# Mutating a minibinder against the flagellar protein FliE

A lone glycine, the one residue with no side chain, sits in the helical site that this binder covers, among a mixture of hydrophobic, polar and charged neighbours. The target is FliE, a bacterial protein of the flagellar hook-basal body complex, and the binder is a 68-residue minibinder that meets it with two helices. All structures and changes in binding described here come from computation, not from experiment.

Target sequence: MSINNINGSRPPLSVRPPDTSQVSKAKDGFSELFDKTVNEVIKSQQQGEQAIYDLQSGKAQNLHEVMIAVEQADLSLRMMVQLRNKALEAYNEIMKMNI

Starting binder: PPRLSPRRRERRRLRLLRPHHRAVRRYLRRAQAAVEAAKGDPEAVVAILKAMIPRMKGFLEERRALMQ

Every mutation is in the binder, and each mutant is compared with the parent sequence, the best design up to that point. Mutations made together share one outcome, so individual explanations are inferences.

## 1. L17Y and R63M

Together, L17Y and R63M are predicted to weaken binding. On the first helix, tyrosine 17 lies against target I52, M67 and V70, where leucine only grazed the surface. On the second, methionine 63 touches target V70 and D74 but cannot form the arginine's salt bridges to E71 and D74. The lost charge pairing may outweigh the added packing, and the starting design remains the parent sequence.

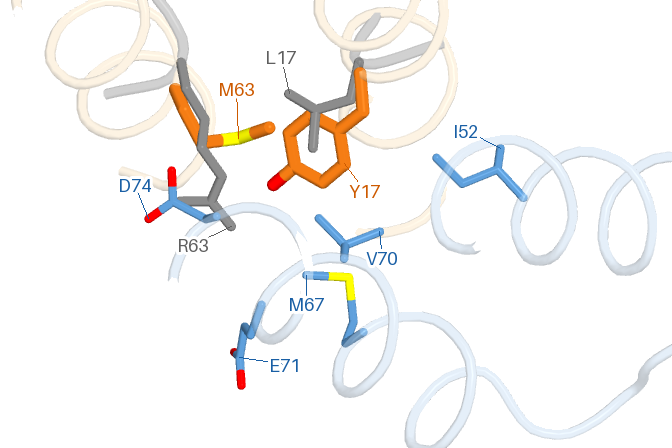
R63M and L17Y near target I52, M67, V70, E71 and D74, with old side chains in gray, new ones in orange and target residues in blue. These views use one predicted model apiece and draw its polar contacts as dashes; the text counts only contacts that most of the models share.

## 2. L14P and R25K

With L14P and R25K, computed binding goes down sharply. Lysine 25 preserves the arginine's salt bridge to target E49 and adds a hydrogen bond to Q46. Proline 14 keeps target V66 and M67 but loses the leucine's contacts with I52 and V70. Proline also lacks the backbone NH that a helix needs, making it the likelier culprit. Both mutations are dropped.

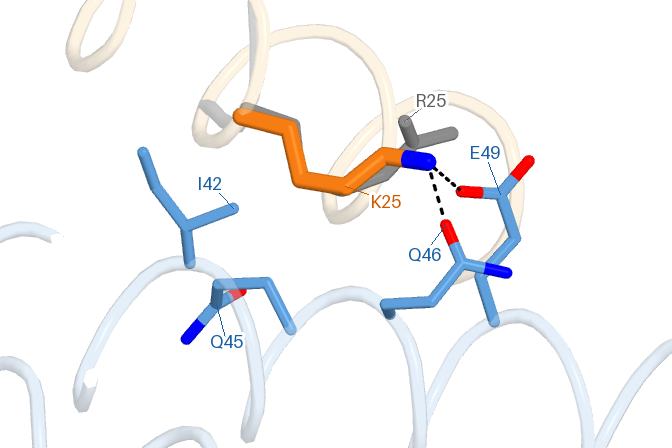
R25K beside target I42, Q45, Q46 and E49.

## 3. R7K and R63Q

The mutant carrying R7K and R63Q comes out far behind in the prediction. Position 7 hardly reaches target L63 with either side chain. Glutamine 63 still rests against target D74, but the salt bridges to E71 and D74 are gone. As in mutant 1, this suggests that the acidic pair wants a positive partner, and the parent sequence stands.

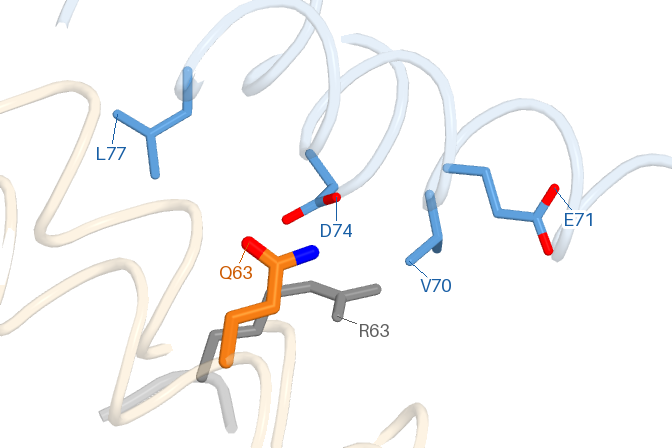
R63Q with target V70, E71, D74 and L77.

## 4. V24T and R29K

Predicted binding is reduced by V24T and R29K. Threonine 24 touches target Q45 and L77 just as valine did, and lysine 29 stays on target I42. Elsewhere, binder R63 gains a hydrogen bond to target Q45 but loses its salt bridge to E71. That loss, or a hydroxyl next to the hydrophobic L77, could account for the result. Neither mutation is kept.

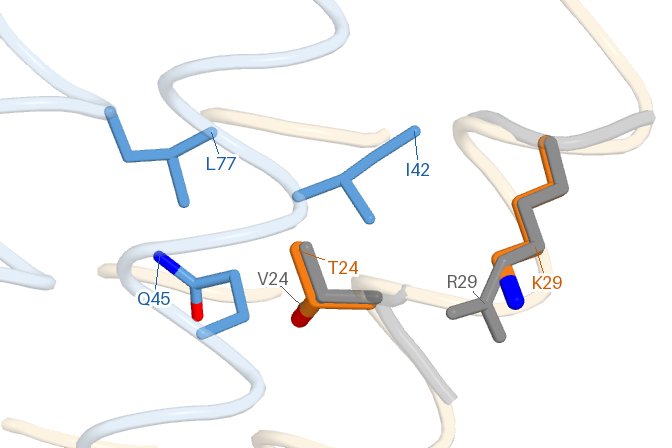
V24T and R29K near target I42, Q45 and L77.

## 5. L17G, K39E and L60K

Combining L17G, K39E and L60K is predicted to weaken binding greatly. The complex cannot be modelled reliably, so only the old contacts offer clues. Binder L17 and the loop residue K39 were marginal, whereas L60 sat against target L77 and R78. A lysine there would put positive charge beside a hydrophobic residue and an arginine, while glycine 17 might loosen the first helix. The parent sequence stays.

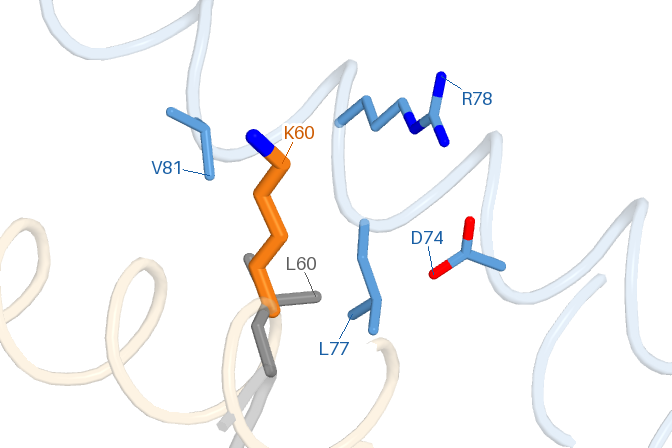
The site of L60K, with target D74, L77, R78 and V81.

## 6. R15G and M56L

R15G with M56L comes out ahead in the prediction. Glycine 15 largely gives up the arginine's contact with target Q56, and leucine 56 touches target V81 where methionine reached both M80 and V81. Nearby, binder R18 gains a salt bridge to target E49, and binder M52 meets target R84. The benefit may lie in these adjustments, or in leucine being less flexible than methionine. This mutant becomes the parent sequence.

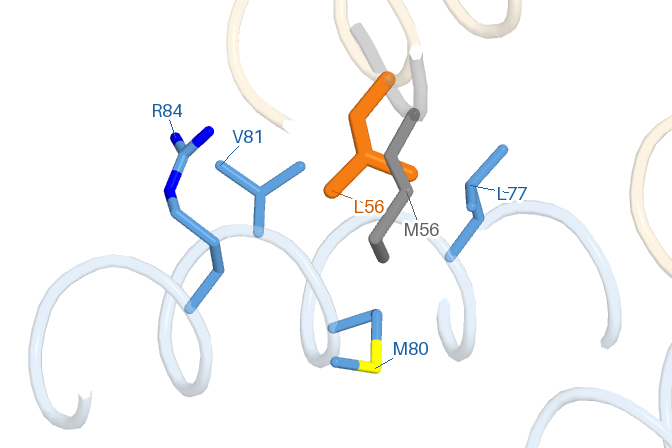
M56L among target L77, M80, V81 and R84.

## 7. E10L, H21W and V45L

Predicted binding is improved by E10L, H21W and V45L. Histidine 21 lay on the target's glycine, G48, and hydrogen-bonded to the backbone of E49. Tryptophan trades that bond for broad contact with target Q45, G48, E49, I52, V70 and A73. Glycine and alanine leave room on a helix surface, which plausibly suits a large, flat ring.

Leucine 10 replaces a charge beside the hydrophobic target L63, and position 45 shifts from target Y91 toward K27 and F30. All three mutations are carried forward, with the credit undivided.

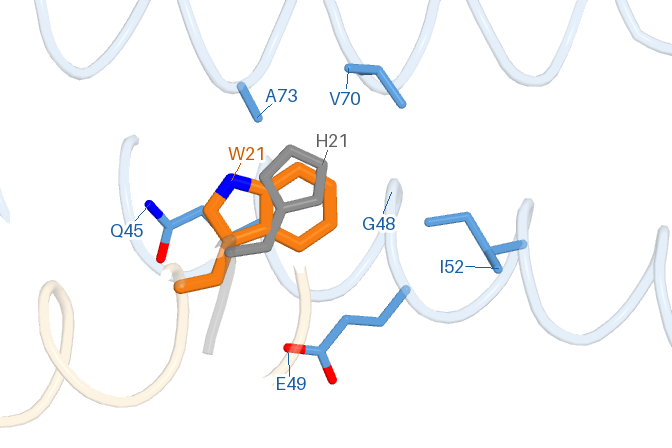
H21W with target Q45, G48, E49, I52, V70 and A73.

## 8. R7Y and R29Y

Computed binding goes down with R7Y and R29Y. Tyrosine 7 reaches target L63, which the arginine did not steadily touch, and tyrosine 29 keeps the contact with target I42. Binder Q32 loses a hydrogen bond to target D35, and binder M52 slips off target M80. The contacts give no clear cause, and the parent sequence is retained.

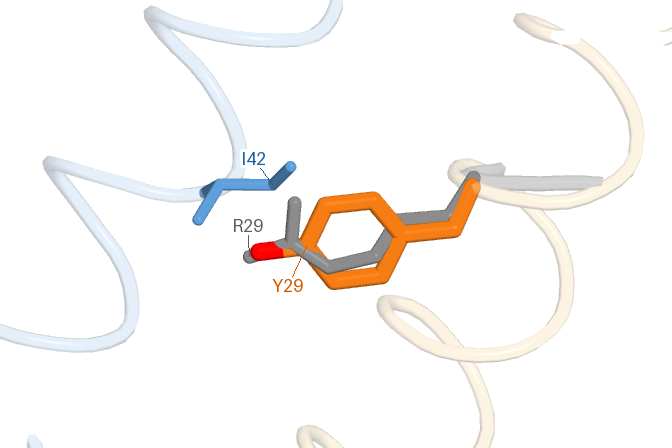
R29Y next to target I42.

## 9. R29I and L56A

With R29I and L56A, the binder is predicted to bind much more weakly. Isoleucine 29 still meets target I42, but alanine 56 is too short to maintain the leucine's packing against target V81. A gap in this hydrophobic patch is the most plausible explanation. Both mutations are discarded.

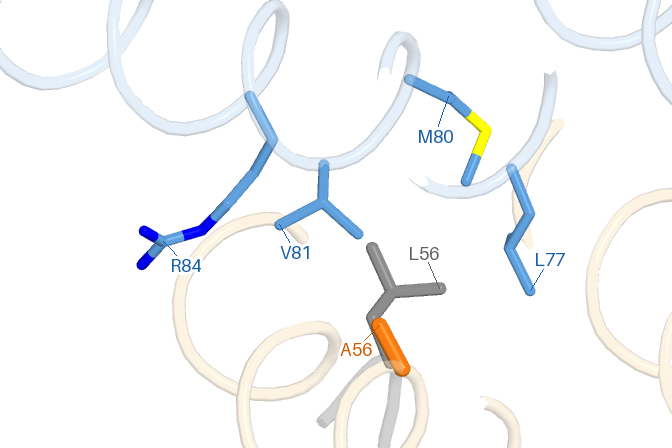
L56A facing target L77, M80, V81 and R84.

## 10. W21H and V46I

The pair W21H and V46I comes out behind in the prediction. Histidine 21 recovers its hydrogen bond to the backbone of target E49 but gives up I52, V70 and A73. Isoleucine 46 adds target L88 to the existing contact with Y91. Although position 21 is not tested alone, this supports a role for the larger ring in mutant 7. The parent sequence keeps W21 and V46.

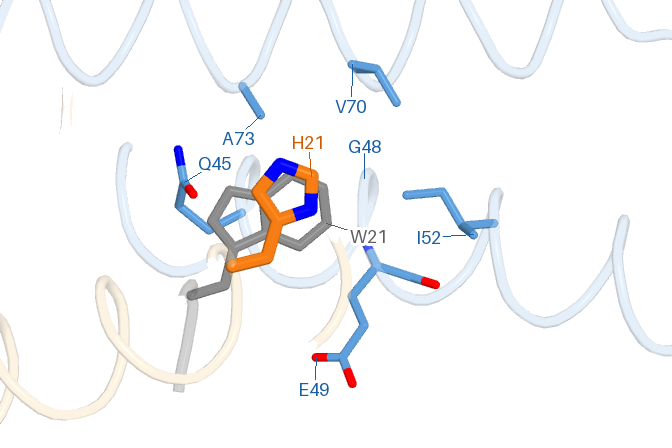
W21H with target Q45, G48, E49, I52, V70 and A73.

## 11. V24S and V46Y

V24S and V46Y reduce predicted binding by a wide margin. Serine 24 exchanges packing against target Q45 for a hydrogen bond, while tyrosine 46 touches target L88 as well as Y91. The hydrogen bond may not repay the lost nonpolar surface, or the ring may crowd a space that suits valine. Neither change is adopted.

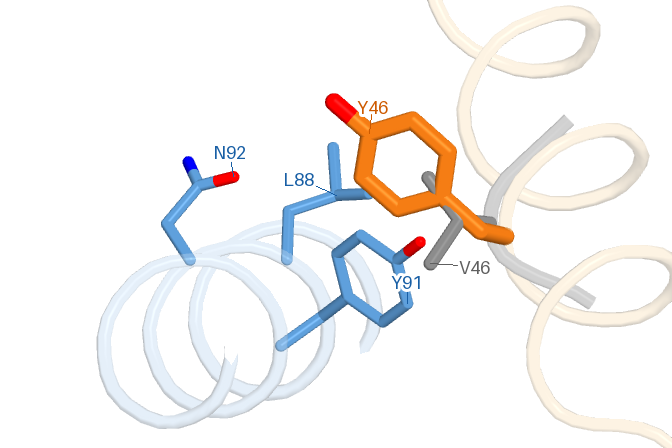
V46Y near target L88, Y91 and N92.

## 12. R18H and I53G

The mutant with R18H and I53G is predicted to bind more tightly. Arginine 18 touched only target E49 in the parent sequence, whereas histidine also lies against I52 and Y53. Glycine 53 gives up most of the isoleucine's contact with target R84, which now hydrogen-bonds to the backbone of binder L49 and K50. Removing a side chain may let that arginine approach the second helix. This mutant is the new parent sequence.

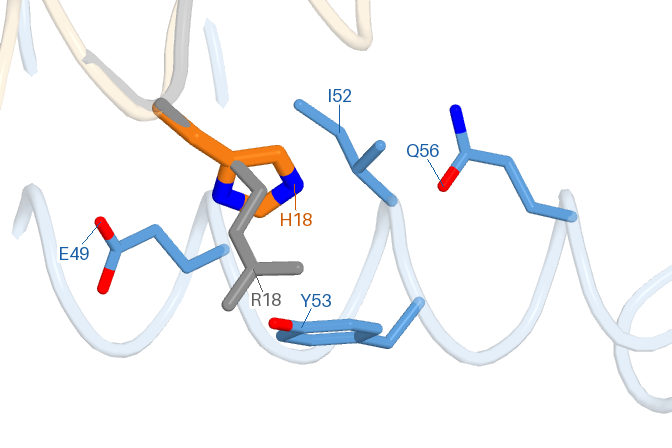
R18H beside target E49, I52, Y53 and Q56.

## 13. V24F and A31L

Introducing V24F and A31L is predicted to weaken binding. Phenylalanine 24 adds target V41 to Q45 and L77, and leucine 31 meets target F34 as alanine did. However, binder L17 leaves target V70, binder M52 leaves target M80, and binder R63 loses its salt bridge to target E71. The extra bulk may disturb the fit of both helices, and the parent sequence stands.

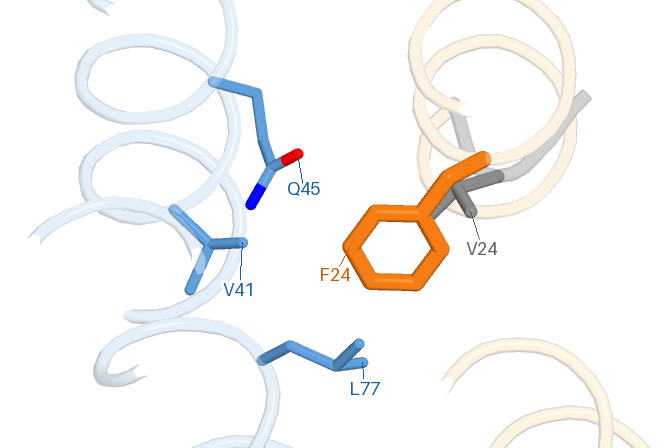
V24F with target V41, Q45 and L77.

## 14. R29V and R64K

Predicted binding is essentially unchanged by R29V and R64K. Valine 29 only brushes target I42, suggesting that the arginine's contact there matters little. Lysine 64 has no steady partner, so removing the close approach between binder R64 and the like-charged target R78 brings no evident net gain. The parent sequence is kept.

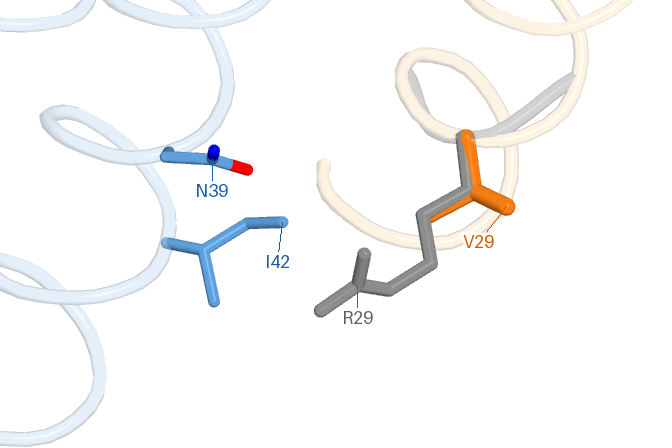
R29V near target N39 and I42.

## 15. L56M and R63V

With L56M and R63V, computed binding goes down. Methionine 56 keeps target M80 and V81 and also reaches L77. Valine 63 scarcely meets target V70 and D74 and forms no salt bridges. This fits the other replacements of R63, although undoing M56L may also contribute. Both mutations are left out.

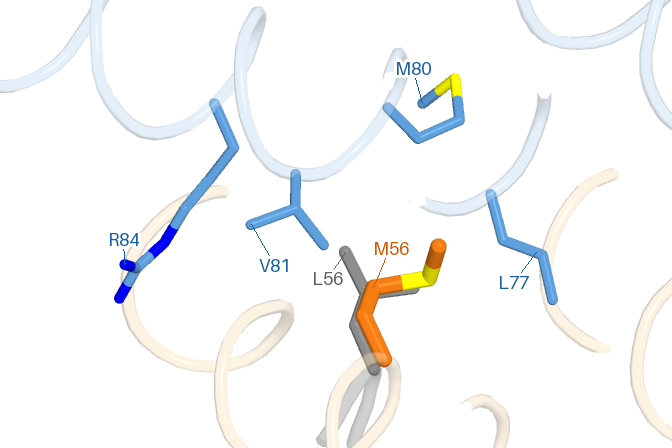
L56M among target L77, M80, V81 and R84.

## 16. L56V and L60V

Shortening two leucines through L56V and L60V leaves the mutant behind in the prediction. Valine 56 touches target L77 and V81 but loses M80, and valine 60 keeps target L77 but loses R78. Valine has less reach than leucine and favors helices less, either of which could outweigh new hydrogen bonds from binder H18 to target E49 and Q56. The parent sequence retains both leucines.

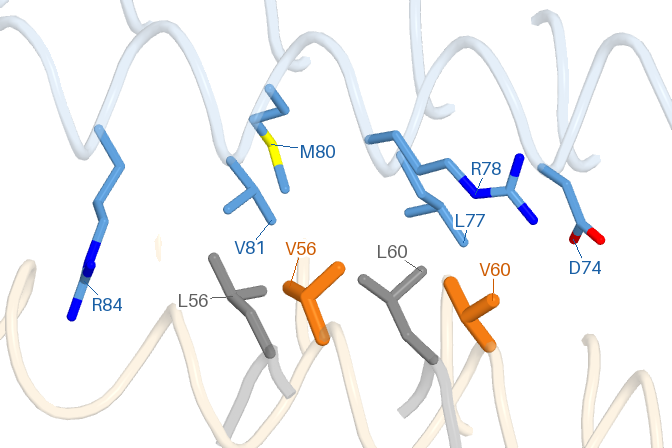
L56V and L60V with target D74, L77, R78, M80, V81 and R84.

## 17. H18R, E36A and L45V

H18R, E36A and L45V leave computed binding about level. Arginine 18 keeps target E49 but loses I52 and Y53. Alanine 36 sheds both a hydrogen bond to target S31 and an unfavorable approach to D35, while valine 45 touches target F30 and Y91 as leucine did. Two earlier mutations are thus reversed without clear cost, suggesting that neither is essential, unless E36A compensates. The parent sequence stays.

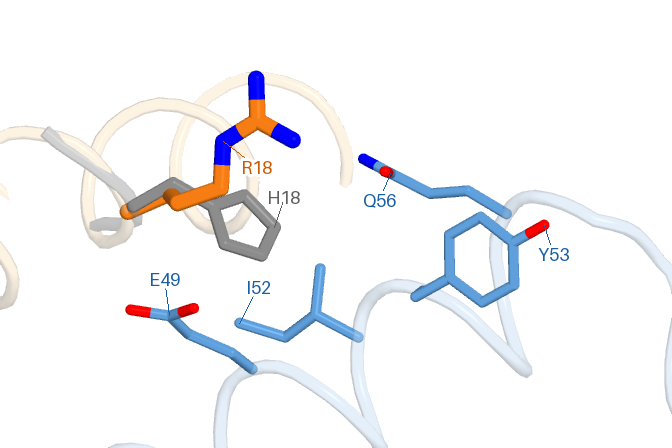
H18R beside target E49, I52, Y53 and Q56.

## The resulting design

Mutant 12 is the best design overall, carrying E10L, R15G, R18H, H21W, V45L, I53G and M56L. It is predicted to bind far more tightly than the start, and its interface is modelled with confidence.

Final binder: PPRLSPRRRLRRRLGLLHPHWRAVRRYLRRAQAAVEAAKGDPEALVAILKAMGPRLKGFLEERRALMQ

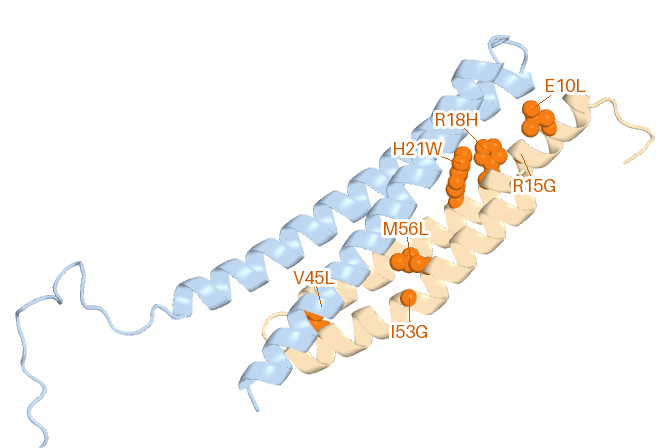
The final complex, with the target in pale blue, the binder in pale orange and side chains that differ from the start as orange spheres.

## What FliE wants from a binder

On the first helix, the predictions favor a broad aromatic ring at position 21, spanning target G48, I52, V70 and A73. Around it, the best design places binder L10 and L14 against target L63, I52 and M67, and pairs binder R25 with target E49. Position 24 appears to suit a modest hydrophobic side chain such as valine.

On the second helix, they favor leucines at 56 and 60 against target L77, M80 and V81, and arginine at 63 for target E71 and D74. Valine 46 appears sufficient beside target Y91, and glycine 53 may give target R84 access to the binder's backbone. Positions 18, 29, 36, 45 and 64 seem to allow some variation.

The predictions argue against neutralizing R63, shortening the leucines at 56 and 60, charging position 60, making position 24 polar or bulky, and placing proline within the first helix. Each of these lessons rests on combined mutations, and several mutants that add contacts still come out behind in the prediction, so fit and charge pairing look like better guides than added bulk.